# Fitting a nanobody to a KTSC domain

An exposed beta sheet poses a chemical problem: its polar groups are already satisfied by water, so a binder must replace the hydrogen bonds it displaces while fitting around the neighbouring side chains. Here that surface belongs to a KTSC domain-containing protein from Rhizobium, and the binder is a nanobody.

Target sequence: METAVDSKLIEAITYDEDSRHLRVYLTNGQRREYEGVPKGVVVGLTMAESPGNFYMTAIRGKYPPRP

Starting nanobody: EVQLLESGGGEVQPGGSLRLSCAASGFTFSSYWMSWYRQAPGKQREWVSTILRAGNAVYAESVKGRFTISRDNAKNTLYLQMSSLRAEDTAVYYCAARRAGLRNLESIPPSEYDYWGQGTLVTVKP

This is the structural model for those sequences.
Amino acid sequence: METAVDSKLIEAITYDEDSRHLRVYLTNGQRREYEGVPKGVVVGLTMAESPGNFYMTAIRGKYPPRP
Amino acid sequence: EVQLLESGGGEVQPGGSLRLSCAASGFTFSSYWMSWYRQAPGKQREWVSTILRAGNAVYAESVKGRFTISRDNAKNTLYLQMSSLRAEDTAVYYCAARRAGLRNLESIPPSEYDYWGQGTLVTVKP
Repeated sequence: METAVDSKLIEAITYDEDSRHLRVYLTNGQRREYEGVPKGVVVGLTMAESPGNFYMTAIRGKYPPRP
Repeated sequence: EVQLLESGGGEVQPGGSLRLSCAASGFTFSSYWMSWYRQAPGKQREWVSTILRAGNAVYAESVKGRFTISRDNAKNTLYLQMSSLRAEDTAVYYCAARRAGLRNLESIPPSEYDYWGQGTLVTVKP
């Protein structure tokens, strides 16, 4: 059940196509924000078999976070 | 056996306040995202706000700064505090529940919600 446990990392997102600003709401109540995220990456995250793994490998550290 | 029962609707003057409640039963409330929707006469049902399991909330632009969504998982109850009410806030307000899971909050169609309440009417009159 590692995939199910990993997919528990991310609860929800919001994404603004115009600004390419991605907000990631974590299951612990924290929020992470990223700039310049292409829509295709966001679609990939929402369709991934393991969204937590996708986030950790394809988003976190790949796009400028906002403080 | 699942129920979402809204209450607290009524008539109020412009600029007034109301607090809506939604009592939930028959499912694990704390595992669900809870949302408010509203439907004005002659219009489509419109998203108002969603609150996540840990308490993060998002709002439609038309209600930001005036409405506050909250939840009490110990009481299985969802709330909507409405302030600075305007005539355009007149609508039937619905409570809705969706099993939590990764989703873009701004693209959830109403058909993805598992449960809906029957609604409570809010009327803002001069």

All structures and binding outcomes here are computed predictions, not laboratory measurements. Numbering runs sequentially along each chain, without an antibody scheme, and residues belong to the binder unless marked as the target's. Each candidate is built on the baseline, the best design so far, and compared with it.

## R103->L

Problem: The starting design has no reliably modelled placement, so the partners of R103 in CDR3 are unknown. Is the R103->L candidate predicted to bind less or more avidly?

Solution: About equally avidly. Trading charge for a hydrophobic side chain leaves the placement unsettled, and the baseline stays.

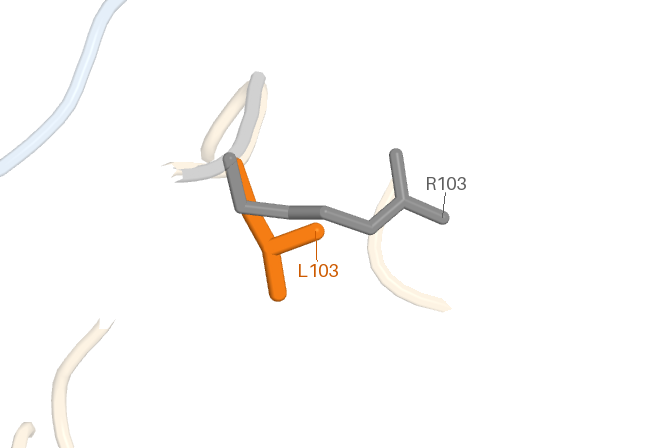
R103->L, with the old side chain gray and the new orange; target residues, blue elsewhere, are too distant to be drawn. Throughout, dashed lines are the polar contacts of just the one model drawn; a bond that most other predictions lack is treated as absent in the text.

## L52->Y

Problem: L52 in CDR2 has no established contacts. In predicted binding, is L52->Y an improvement or a regression?

Solution: A regression. The ring may be too bulky, but no dependable pose supports that inference.

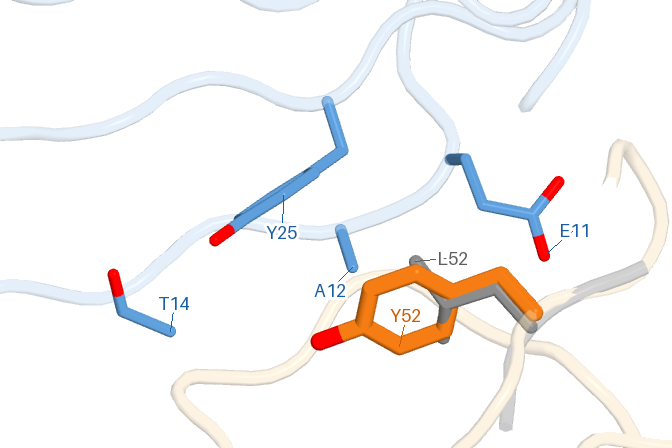
L52->Y with target E11, A12, T14 and Y25.

## W33->Y/L52->F

Problem: Neither W33 in CDR1 nor L52 has known partners. Does W33->Y/L52->F cost any predicted binding?

Solution: Yes, predicted binding is lost. A ring at 52 again accompanies a decline, though the pose is uncertain and either swap could be responsible.

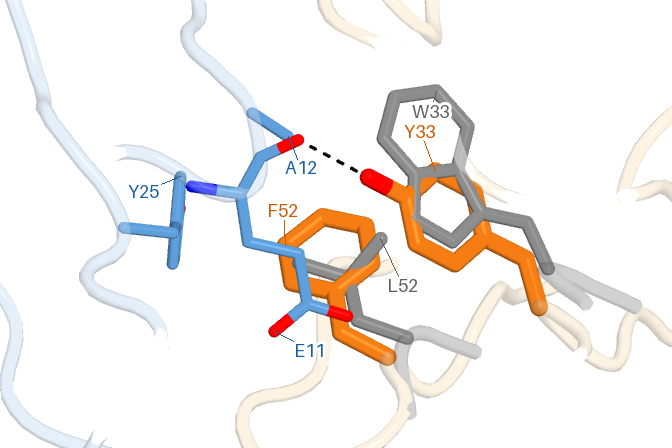
W33->Y/L52->F with target E11, A12 and Y25.

## A54->Q/G101->Y

Problem: A54 in CDR2 and G101 in CDR3 are small residues with unresolved contacts. What is the computed outcome of A54->Q/G101->Y?

Solution: No meaningful shift. The larger side chains bring no clear docking arrangement.

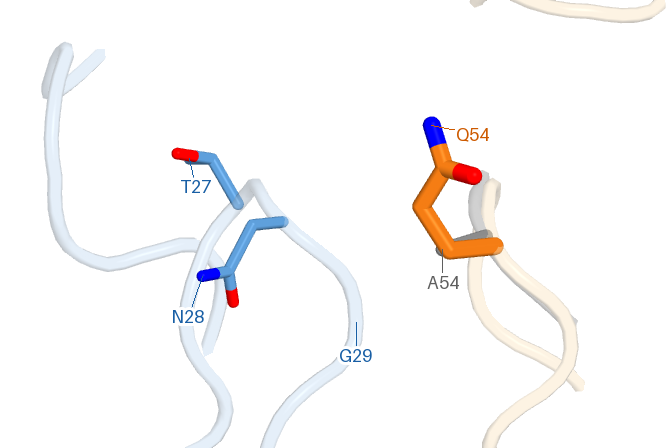
A54->Q with target T27, N28 and G29.

## E106->R

Problem: E106 in CDR3 has no defined partner. How does the charge reversal E106->R affect modelled binding strength?

Solution: It is essentially unaffected. R106 rests against target T14 but lies near target R23, so repulsion may offset the packing.

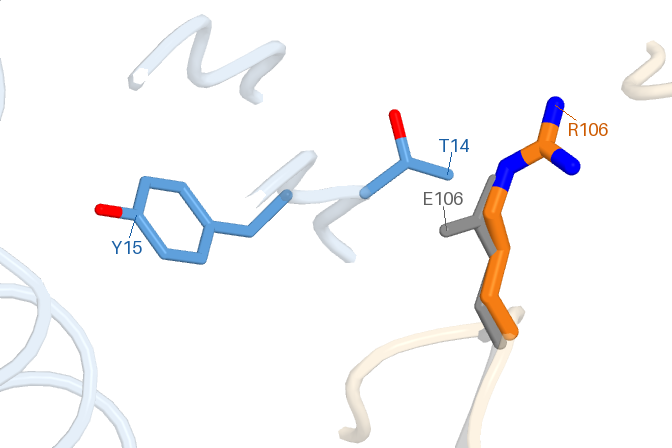
E106->R with target T14 and Y15.

## R53->N/N56->L

Problem: The contacts of R53 and N56 in CDR2 are undetermined. Should R53->N/N56->L be avoided?

Solution: Yes, predicted binding drops. Position 53 loses its charge and 56 its amide, but without a trustworthy pose the cause stays open.

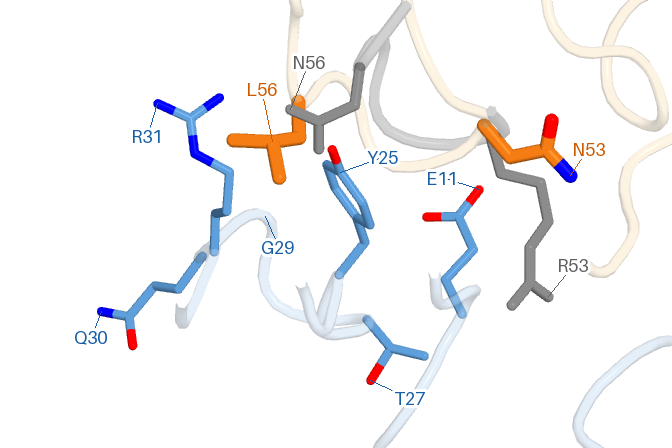
R53->N/N56->L with target residues including E11, Y25 and G29.

## N56->D/E106->R

Problem: N56 and E106 still lack assigned partners. Is the N56->D/E106->R candidate expected to bind less or more avidly?

Solution: About equally avidly. Its placement is uncertain, so the earlier contact between R106 and target T14 cannot be assumed.

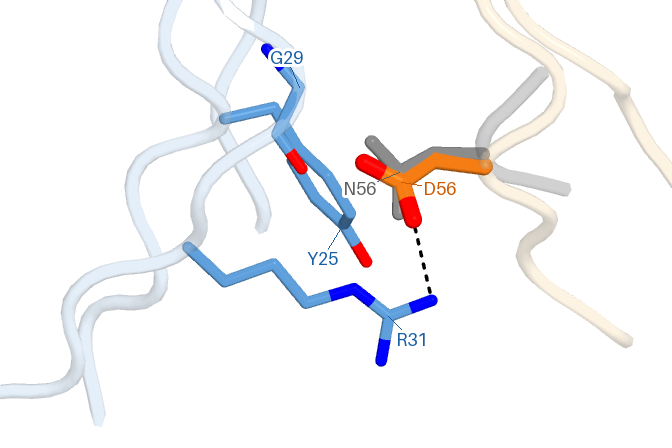
N56->D with target Y25, G29 and R31.

## N56->E

Problem: N56->E puts a longer, acidic side chain at this unresolved CDR2 position. Is it a predicted improvement or regression?

Solution: Neither; it performs on par. No convincing pose emerges, and the starting design remains the baseline.

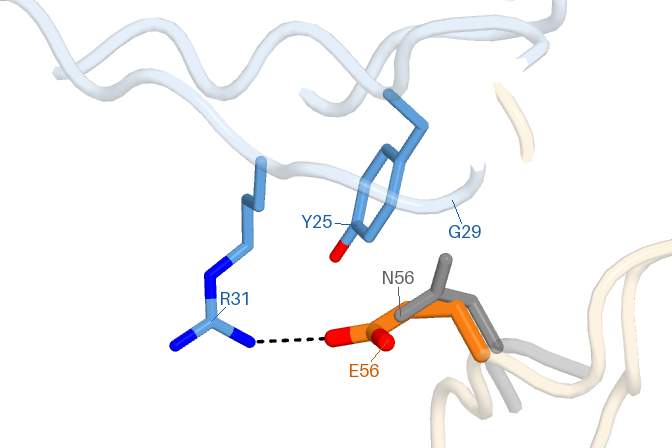
N56->E with target Y25, G29 and R31.

## R53->K/E106->L

Problem: R53->K/E106->L keeps a positive charge in CDR2 and removes a negative one from CDR3, both at positions without known contacts. Does it cost any predicted binding?

Solution: No, it gains predicted binding and becomes the baseline. K53 lies against target E11 and hydrogen-bonds to it through the backbone, while L106 contacts target T14. Leucine plausibly suits the threonine's methyl group, but neither swap is tested alone.

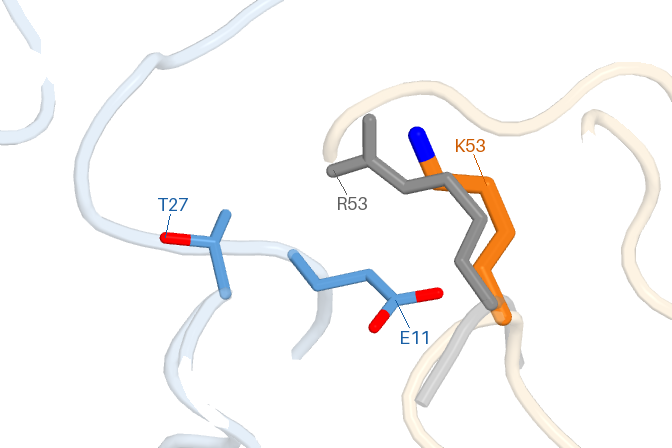
R53->K with target E11 and T27.

## R98->V

Problem: R98, at the base of CDR3, only grazes target A4. What is the modelled outcome of R98->V?

Solution: An improvement, which is carried forward. V98 makes no persistent target contact, so the benefit may be indirect, perhaps through better support of the loop.

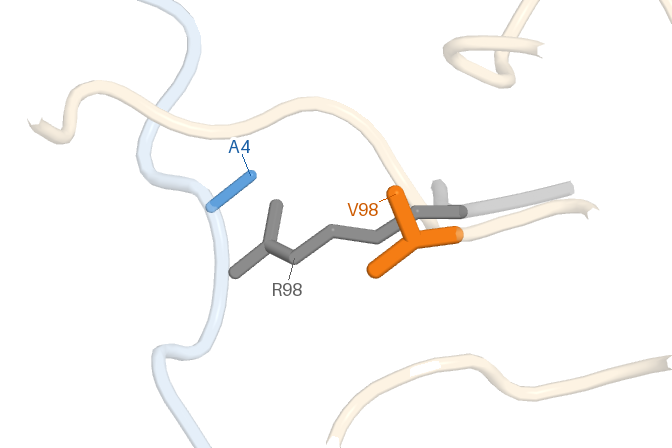
R98->V with target A4.

## L52->W/N56->R

Problem: L52 nestles against target E11, A12 and Y25. N56 touches target Y25 and hydrogen-bonds to the backbone of target G29. How does L52->W/N56->R affect predicted binding strength?

Solution: It decreases. W52 hydrogen-bonds to target E11, and R56 and K53 form salt bridges with it. However, that glutamate loses its hydrogen bonds to W33 and the backbones of K53 and A54, and position 56 gives up its old contacts. The new charge pairs probably fail to repay these losses.

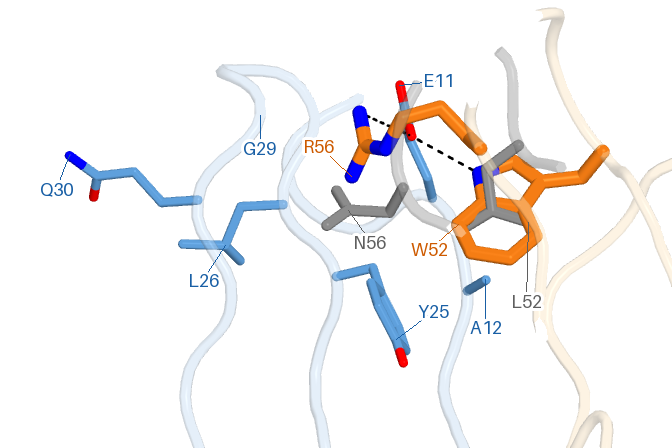
L52->W/N56->R with target residues including E11, A12, Y25 and G29.

## G101->M/L105->Y

Problem: In CDR3, G101 brushes target E2, A4 and E11. L105 covers target A12 and T14 and pairs backbone to backbone with target I13. Should G101->M/L105->Y be avoided?

Solution: Yes, predicted binding drops sharply, and the pose becomes unreliable. Added bulk at either position may push the loop off the target strand.

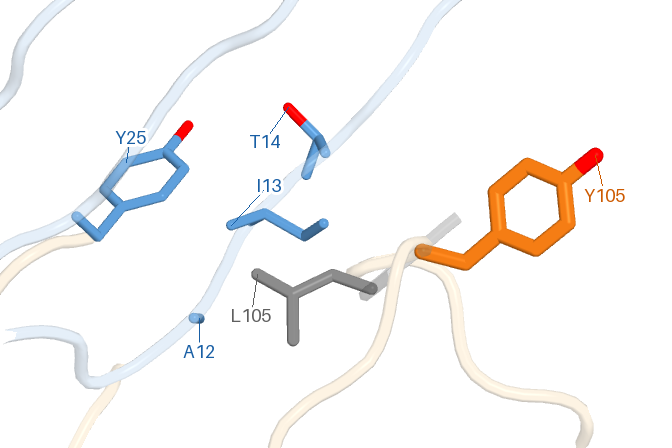
L105->Y with target A12, I13, T14 and Y25.

## K53->R/N104->L

Problem: K53 holds target E11 through packing and a backbone hydrogen bond. N104 in CDR3 lies along target I13, T14 and Y15, hydrogen-bonding to that tyrosine's backbone. Is K53->R/N104->L predicted to bind less or more avidly?

Solution: Far less avidly. R53 adds a salt bridge to target E11, but L104 touches only target I13. A54 also loses its bond to target E11, and L105 its contact with target A12. Leucine cannot replace the amide's hydrogen bond, a likely cause, although R53 may contribute.

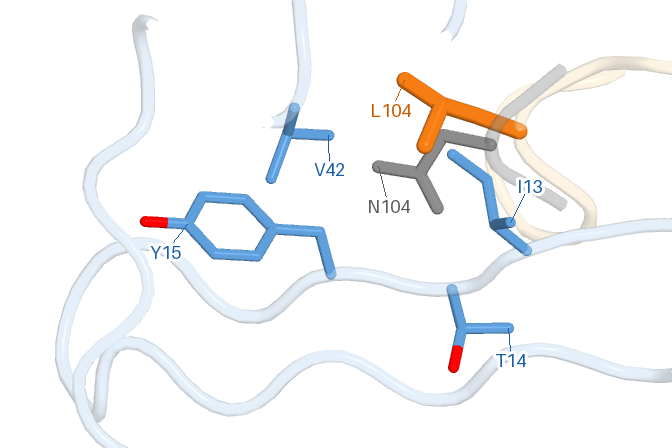
N104->L with target I13, T14, Y15 and V42.

## A54->M

Problem: The backbone of A54 hydrogen-bonds to target E11. In modelled binding, is A54->M an improvement or a regression?

Solution: A regression. M54 reaches target G29, but the hydrogen bond disappears. Accommodating the longer side chain probably shifts the backbone.

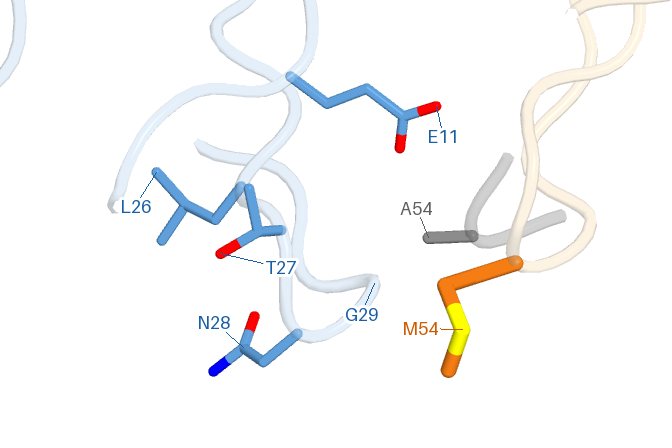
A54->M with target E11 and L26 through G29.

## W33->Y/L106->E

Problem: W33 sits against target E11 and A12, hydrogen-bonding to the glutamate, and L106 touches target T14. Does W33->Y/L106->E cost any predicted binding?

Solution: Yes, a great deal, and no clear pose survives. Restoring an acid where leucine packed may be costly, though tyrosine at 33 also appears in an earlier decline.

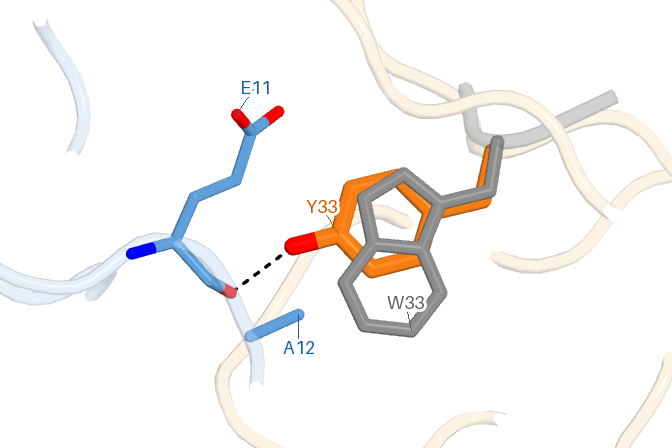
W33->Y with target E11 and A12.

## A100->Y

Problem: A100 in CDR3 has no lasting target contact. What is the computed outcome of A100->Y?

Solution: A large reduction in predicted binding. Y100 finds no steady partner either, while L102 gains packing against target L45 and T46. These contacts do not explain the loss, though they suggest that the loop moves.

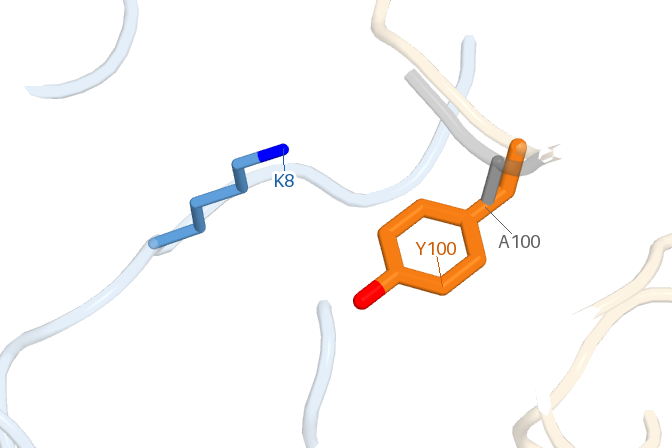
A100->Y with target K8.

## W33->T/V98->I

Problem: W33 contacts target A12 and hydrogen-bonds to target E11, whereas V98 has no regular target partner. How does W33->T/V98->I affect predicted binding strength?

Solution: It increases, and this candidate becomes the baseline. Neither T33 nor I98 consistently touches the target, so contacts leave the gain unexplained. The pair may help the loops settle, and the tryptophan's hydrogen bond appears dispensable.

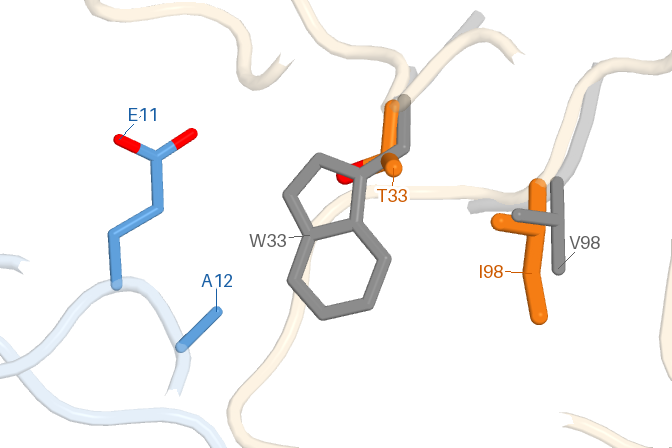
W33->T/V98->I with target E11 and A12.

## G101->T/N104->L

Problem: G101 now skims target A4, V5 and E11. N104 retains its packing along target I13 to Y15 and its bond to the tyrosine's backbone. Should G101->T/N104->L be avoided?

Solution: Yes, predicted binding falls steeply, and the placement becomes uncertain. Both positions figure in earlier large losses, suggesting that glycine's compactness, asparagine's amide or both matter in this pose.

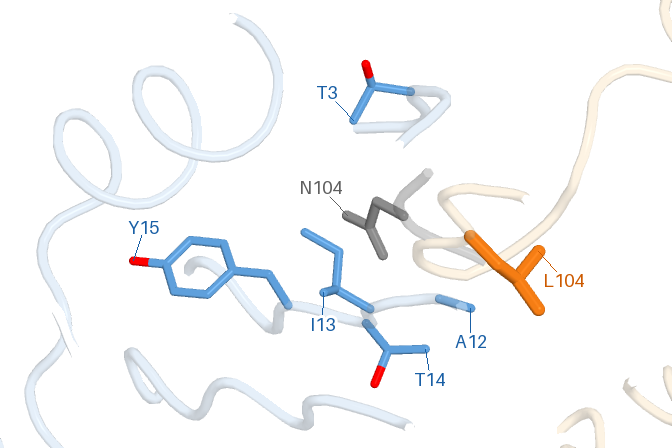
N104->L with target T3 and A12 through Y15.

## What this target wants

The best design carries W33->T/R53->K/R98->I/E106->L. It is predicted to bind far better than the start, with moderate confidence in its interface.

Final nanobody: EVQLLESGGGEVQPGGSLRLSCAASGFTFSSYTMSWYRQAPGKQREWVSTILKAGNAVYAESVKGRFTISRDNAKNTLYLQMSSLRAEDTAVYYCAAIRAGLRNLLSIPPSEYDYWGQGTLVTVKP

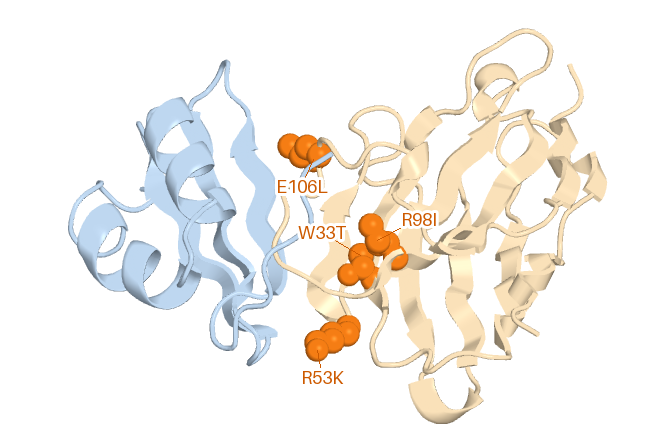
The final complex, with the target pale blue, the binder pale orange and side chains that differ from the start as orange spheres.

The predictions favor a CDR3 that pairs with the target's backbone: L102 with target V5, and R103 and L105 with target I13. Leucines supply hydrophobic packing, L102 against target I10 and P51, L105 against target A12 and T14, and L106 against target T14. At 104, they favor a small amide that can bond to the backbone of target Y15.

In CDR2, they favor holding target E11 with the backbones of K53 and a small A54, while L52, N56 and V58 gather around target Y25 and N56 bonds to target G29. Threonine at 33 with a branched hydrophobic residue at 98 appears to help indirectly.

The predictions argue against rings at 52 and 100 and a long side chain at 54. Paired swaps also caution against bulk at 101 or 105 in this pose, leucine at 104 and glutamate at 106. Candidates that gain salt bridges to target E11 while losing backbone hydrogen bonds to it fare worse, so preserving the backbone fit appears to come first.